A nanobody against a rosid RepA-like cysteine endopeptidase

Target, possibly one domain of the protein: MGTNNRVFGFWAFSSIAAVEGLTKISGNNLVSLSEQQLVDCTSGCKPGRITEAFDYIIKHNGISPDSEYPYQAKPGQCHNARPAIMIKRYEMVPSNNESALLDAVSRHPISVDIDAKMDSFRYYKEGVLDSRDCGTEVNHAVALVGYGVTDDGIKYWLAKNSWGENWDEKGYIRLRRMVDNWPEGTCGLAQYAYYPVV

Starting nanobody, numbered sequentially: QVQLQESGGGLVQAGGSLRLSCAASGSTSGIKTMGWYRQAPGKEREQVAGITIFGLTYYADSVKGRFTISRDNDTVYLQMNSLKPEDTAVYYCAAGKLFGFDDEEDFDYWGQGTQVTVSS

Computed backbone of the complex, before any changes:
Amino acid sequence: MGTNNRVFGFWAFSSIAAVEGLTKISGNNLVSLSEQQLVDCTSGCKPGRITEAFDYIIKHNGISPDSEYPYQAKPGQCHNARPAIMIKRYEMVPSNNESALLDAVSRHPISVDIDAKMDSFRYYKEGVLDSRDCGTEVNHAVALVGYGVTDDGIKYWLAKNSWGENWDEKGYIRLRRMVDNWPEGTCGLAQYAYYPVV
Amino acid sequence: QVQLQESGGGLVQAGGSLRLSCAASGSTSGIKTMGWYRQAPGKEREQVAGITIFGLTYYADSVKGRFTISRDNDTVYLQMNSLKPEDTAVYYCAAGKLFGFDDEEDFDYWGQGTQVTVSS
């Protein structure tokens, strides 16, 4: 089994980014949390779900720091580690509703499933990725952490991706927001969106 | 509830540099974004740069590559290099409770402004 940060545990990275963001919003310094714990204790290298990650965190009374459960880029044996951060539940943003998604993202990070299989996404370098450049059959997960508009009026979501700092704009991608007659959202980002609650 | 205090404006020759600072005080725990707007005489106020508590940044195209925004706790800075006469404006610090850079209405608190004048 090889190592490849780009595809390994993407649902865990998305879920952890949302929980880490919630911690920062609460006024605490950011503590890096363990994606490896989620990988080991839920679905391993197999594609997992954001909801399974949050369910694990809730059921096991939290998630441990990365320093105490380091990333190995491969499945390992699930083991106990002292938790640093807890969540009470998670909520789903109404599907195919970018207005509801905007309201949610404006207040905290949101974990979303996306379609990342198209070359336009895989080899994205800069700019705002348009809805016509990706599909809506989700196969990856990212975290929405903000939104904005370019000088020439193109609205976008700002998404954090797990493909390393040398991909795109240092691990972030701008995805077109509020495309008329495109309820699934660019890359399907509005279909399955979740956030943790403390 | 939140007060914003700008500093660092002034007169500078074209090609020069200035560093603006904005310190936030009061009930700052809810602030998620900080940024800078500017308004030249007779023009509408425009967004220059912004930064979230996550370190995510926005830059207007006209300043990209020349200006750098940064944040240290409740203080935001704007490093302005390679200044041009068209950068002459009153620069306003702004802070908001939302993770957005769509327009002025996303920002809840505003400073008094600091004048930047770039001579040719």

Every structure and binding effect described here is computed, not measured.

Mutant 1. K97→P and L98→I change CDR3 of the starting nanobody, where K97 grazes target S106 and L98 rests against it. The modelled interface improves, and the mutant becomes the incumbent, the best design so far and the basis for further mutations. P97 and I98 make much the same contacts as their predecessors. Proline and a β-branched side chain may stiffen the loop, but neither can be credited separately.

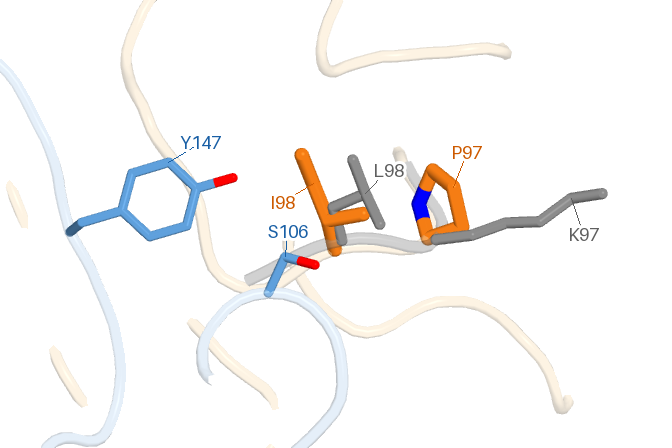
K97→P and L98→I beside target S106 and Y147, with old side chains in gray, new ones in orange and target residues in blue. In every panel, a dashed line is a polar contact in that particular model; the text follows the consensus of the predictions, so the two can differ.

Mutant 2. I53→W enlarges a CDR2 residue lying against target helix residues K24 and I25. F99→N replaces a CDR3 ring that contacts target I25, R107 and H108, at a position whose backbone hydrogen-bonds to those of target S106 and Y147. The mutant is far inferior by the score and is discarded. No reliable binding pose emerges, so its contacts are unknown. Tryptophan may crowd the helix, and asparagine offers little of the ring's nonpolar surface.

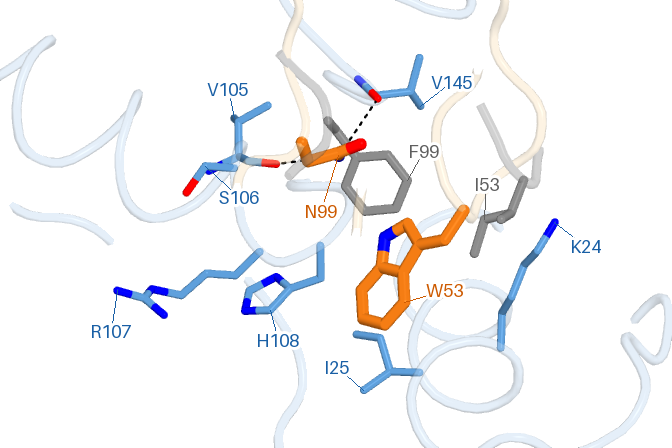
I53→W and F99→N among target K24, I25, S106, R107 and H108.

Mutant 3. F99→Y adds a hydroxyl to that same ring, while F101→I alters a CDR3 residue that makes a backbone hydrogen bond with target Y147. The modelled interface deteriorates sharply, and the incumbent stays. The nanobody cannot be placed with confidence. The hydroxyl may lack room or a partner, or isoleucine may disturb the backbone pairing.

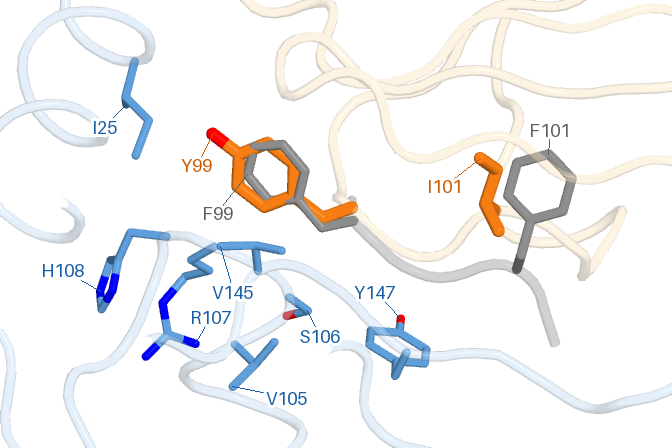
F99→Y and F101→I near target I25, R107, H108 and Y147.

Mutant 4. F99→T shrinks the side chain lying on target I25, R107 and H108. D102→S removes a CDR3 carboxylate that sits against target Y147 and forms a salt bridge with target R177. By the score, this pair falls far below the incumbent and is dropped. The predicted pose is uncertain, plausibly because ring packing and charge pairing are surrendered together.

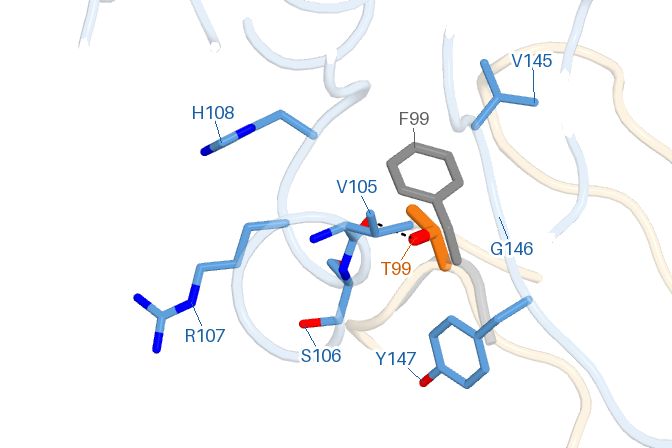
F99→T with target S106, R107, H108 and Y147.

Mutant 5. Y58→V replaces a CDR2 tyrosine that hydrogen-bonds to the backbone of target Y147 and lies against target Y147, Y156 and L158. E105→S changes a CDR3 residue with no lasting target contact. The mutant is superior by the score and takes over as incumbent. V58 only brushes target Y156 and L158, and nanobody L56 loses touch with target V145. These losses do not explain the gain, though they suggest that the tyrosine's interactions are dispensable.

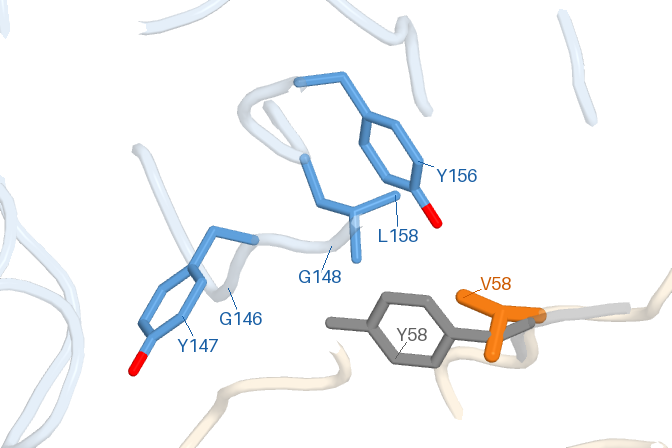
Y58→V beside target Y147, Y156 and L158.

Mutant 6. F99→Y is paired with F101→P, changing the two phenylalanines whose backbones bond to target Y147. A large deterioration of the modelled interface follows, and neither mutation is kept. There is no dependable pose to inspect. Proline has no amide hydrogen and restricts the backbone, which could break the pairing, but Y99 is shared with mutant 3 and is also suspect.

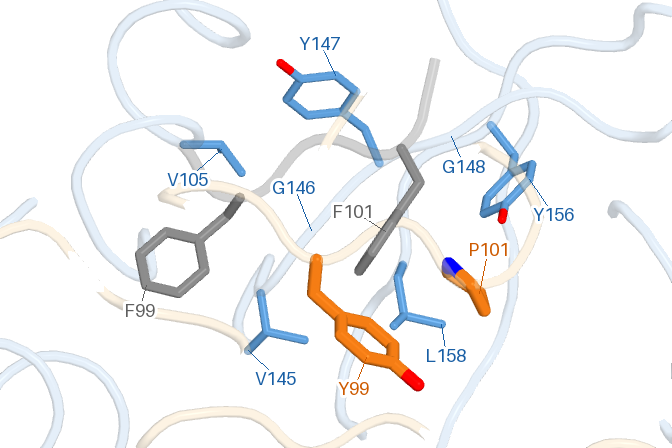
F99→Y and F101→P near target V145, G146, Y147 and G148.

Mutant 7. F99→W and F101→W keep both positions aromatic while enlarging them; in the incumbent, F99 lies against target I25 and S106 through H108, and F101 pairs with target Y147. The incumbent remains far superior by the score. With no convincing pose for the mutant, the inference is only that aromatic character is not enough and that size or shape matters at one or both sites.

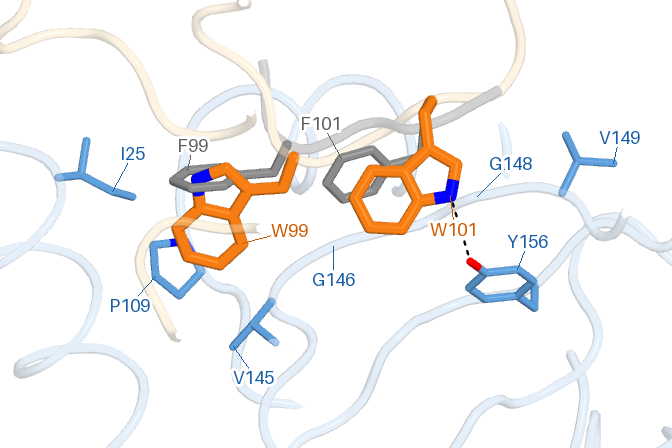
F99→W and F101→W amid target I25, P109, V145 and Y156.

Mutant 8. I53→D puts a charge where isoleucine meets target K24 and I25, and L56→V shortens a CDR2 side chain resting on target L158 and Y172. The modelled interface deteriorates greatly, so the pair is set aside. D53 still touches target K24, without a salt bridge, but both it and nanobody F54 lose target I25. V56 keeps the leucine's partners and adds target V145. Aspartate is the likelier cause, since it appears to loosen the nonpolar packing on the helix.

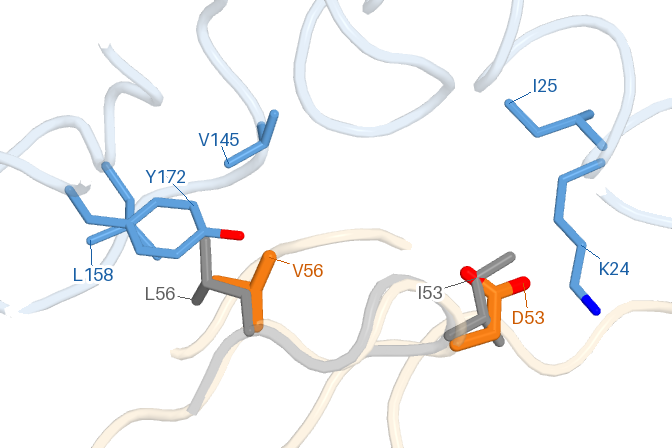
I53→D and L56→V with target K24, I25, V145, L158 and Y172.

Mutant 9. K32→I replaces a CDR1 lysine lying against target R107, and P97→R replaces the proline that skims target S106. The modelled interface is essentially unchanged, and the incumbent is retained. I32 contacts target I25 instead, while R97 remains at the fringe of S106. Both positions seem tolerant, although opposing effects could be cancelling.

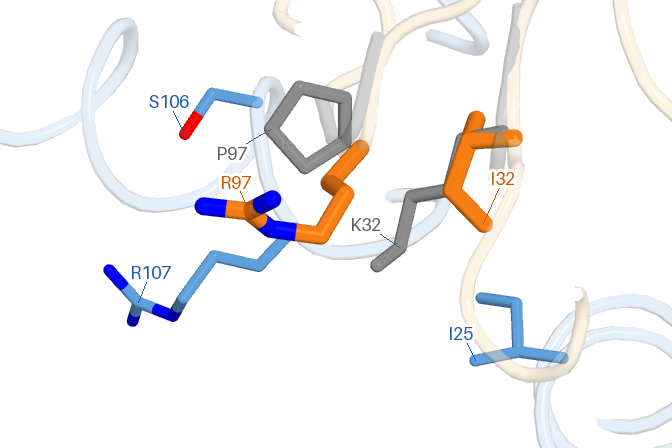
K32→I and P97→R near target I25, S106 and R107.

Mutant 10. I53→W, at the contact with target K24 and I25, is combined with D102→Y, which replaces the aspartate lying on target Y147 and G148 and paired with target R177. The result is much inferior by the score and goes no further. Its pose is unresolved. As in mutant 2, tryptophan may be too bulky for the helix, and tyrosine cannot form the salt bridge.

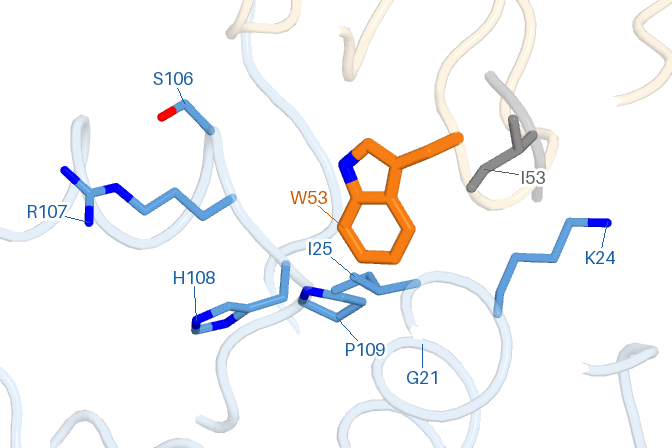
I53→W beside target G21, K24, I25 and P109.

Mutant 11. F54→Y adds a hydroxyl to the CDR2 ring nestled among target G21, K24, I25 and P109, while D102→Y removes the partner of target R177. Here the modelled interface deteriorates steeply, leaving the incumbent in place. No trustworthy pose is found. The hydroxyl may fit poorly in this largely nonpolar niche, but Y102, shared with mutant 10, could account for the loss alone.

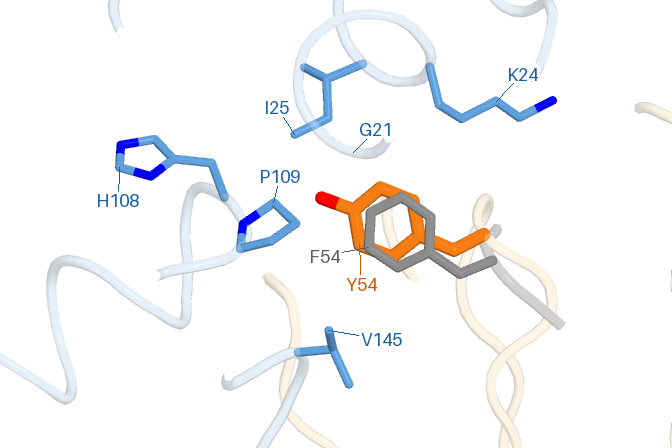
F54→Y among target G21, K24, I25 and P109.

Mutant 12. L56→K introduces a charge where leucine covers target L158 and Y172. F101→S removes the ring from a residue whose backbone bonds to target Y147. This combination is heavily inferior by the score and is not adopted. The prediction settles on no clear binding mode. Burying lysine on a hydrophobic patch would be costly, and serine may support the CDR3 conformation less well.

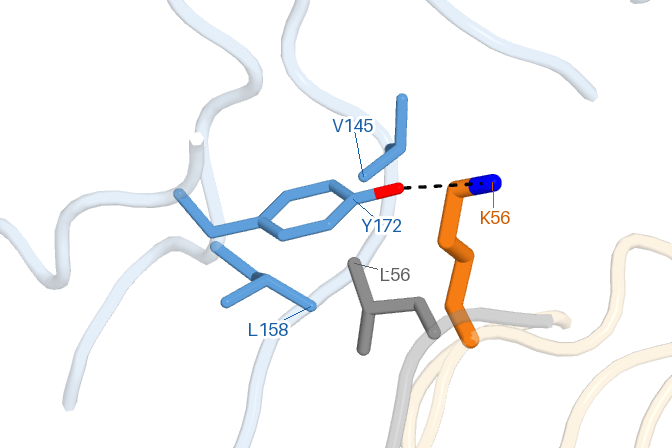
L56→K facing target V145, L158 and Y172.

Mutant 13. G100→V gives a side chain to a CDR3 glycine that only grazes target Y147, and F101→Y adds a hydroxyl to its neighbour, which pairs with that residue's backbone. The modelled interface deteriorates severely, and both mutations are left behind. The pose is again uncertain. Glycine may permit a backbone shape that valine resists, though the hydroxyl cannot be ruled out.

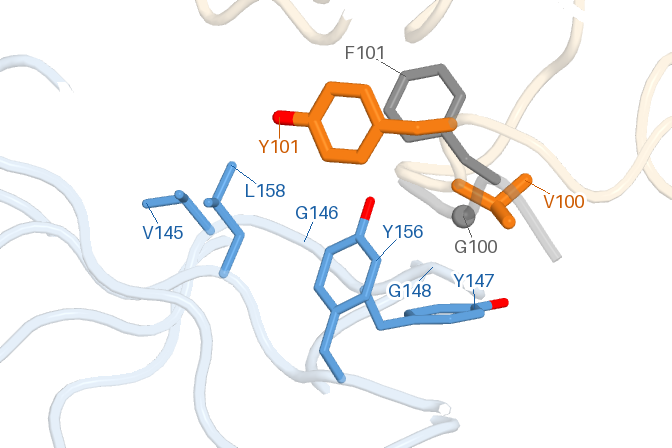
G100→V and F101→Y near target G146, Y147, Y156 and L158.

Mutant 14. S29→H changes a CDR1 residue with no persistent target contact, and L56→V trims the leucine on target L158 and Y172. The modelled interface improves, making this the new incumbent. H29 also stays clear of the target, while V56 reaches target V145 as well as L158 and Y172. That fit may explain the gain, but an indirect effect of H29 is possible. The result also strengthens the case against D53 in mutant 8.

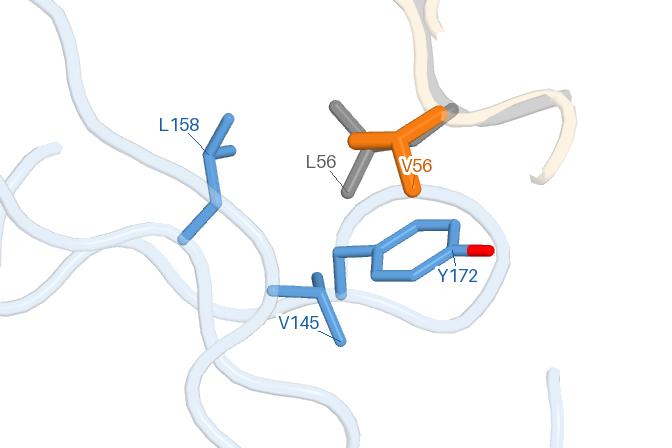
L56→V against target V145, L158 and Y172.

Mutant 15. F99→D swaps the ring on target I25 and S106 through H108 for a carboxylate, and G100→I adds bulk at the glancing contact with target Y147. The mutant proves far inferior by the score, so the incumbent stands. It yields no credible pose of its own. Despite nearby target R107, a charge probably cannot replace the ring's packing, and isoleucine may strain the loop.

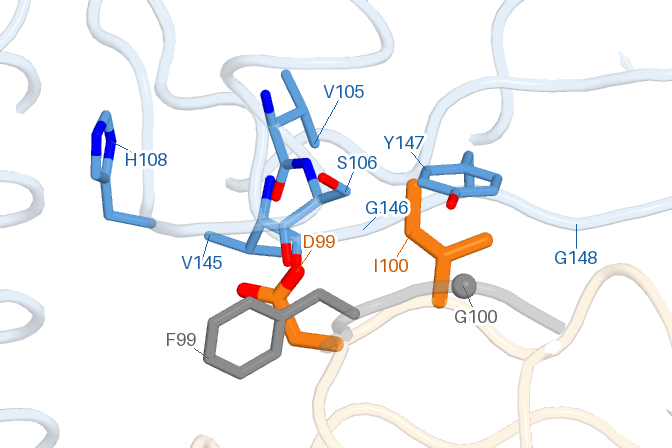
F99→D and G100→I, overlaid on the incumbent's pose, near target S106, H108 and Y147.

Mutant 16. V56→L restores leucine where valine meets target V145, L158 and Y172, while I98→R changes the residue resting on target S106. By the score the two designs are about level, and the incumbent is kept. L56 loses target V145, and R98 still lies on S106. Elsewhere, nanobody D102 gains contact with target G148, and nanobody D106 hydrogen-bonds to target Y147. These gains may offset the loss, or valine's advantage may simply be small.

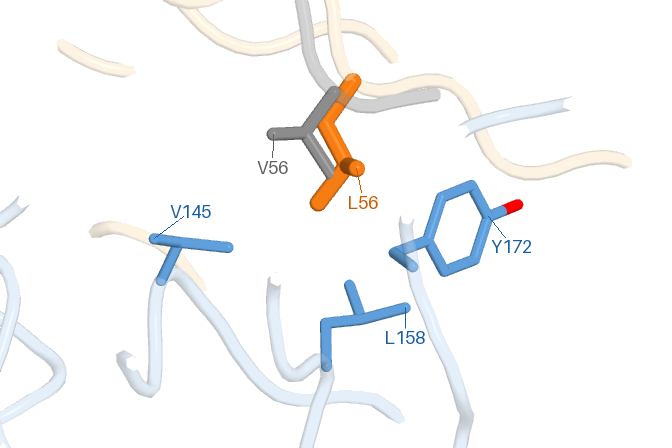
V56→L beside target V145, L158 and Y172.

The best design overall is mutant 14, which carries S29→H, L56→V, Y58→V, K97→P, L98→I and E105→S. Its modelled interface is confidently placed and far superior to that of the start.

Final nanobody: QVQLQESGGGLVQAGGSLRLSCAASGSTHGIKTMGWYRQAPGKEREQVAGITIFGVTVYADSVKGRFTISRDNDTVYLQMNSLKPEDTAVYYCAAGPIFGFDDESDFDYWGQGTQVTVSS

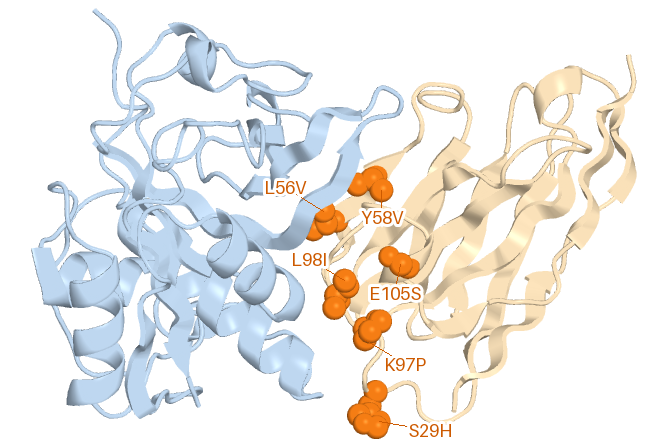
The whole final complex, with the target in pale blue, the nanobody in pale orange and side chains that differ from the start as orange spheres.

The predictions favor keeping the CDR3 stretch F99, G100, F101 and D102. F99 supplies a plain aromatic ring against target I25 and S106 through H108, the backbones of F99 and F101 pair with target Y147, and D102 provides a negative charge for target R177. Every mutant altering this stretch is predicted to be far worse, even with conservative replacements, although paired mutations leave each residue's share uncertain.

In CDR2, the predictions favor nonpolar side chains of the right size: I53 and F54 on the target helix around K24 and I25, and valine or leucine at 56 on the patch of target V145, L158 and Y172. They argue against aspartate at 53 and, less clearly, tryptophan at 53, tyrosine at 54 or lysine at 56. Nanobody positions 29, 32, 58, 97, 98 and 105 appear more permissive, and all the predicted gains come from changes among these positions and 56. Framework D61 and K64 sit near like charges, target D151 and R174 respectively, but remain untested.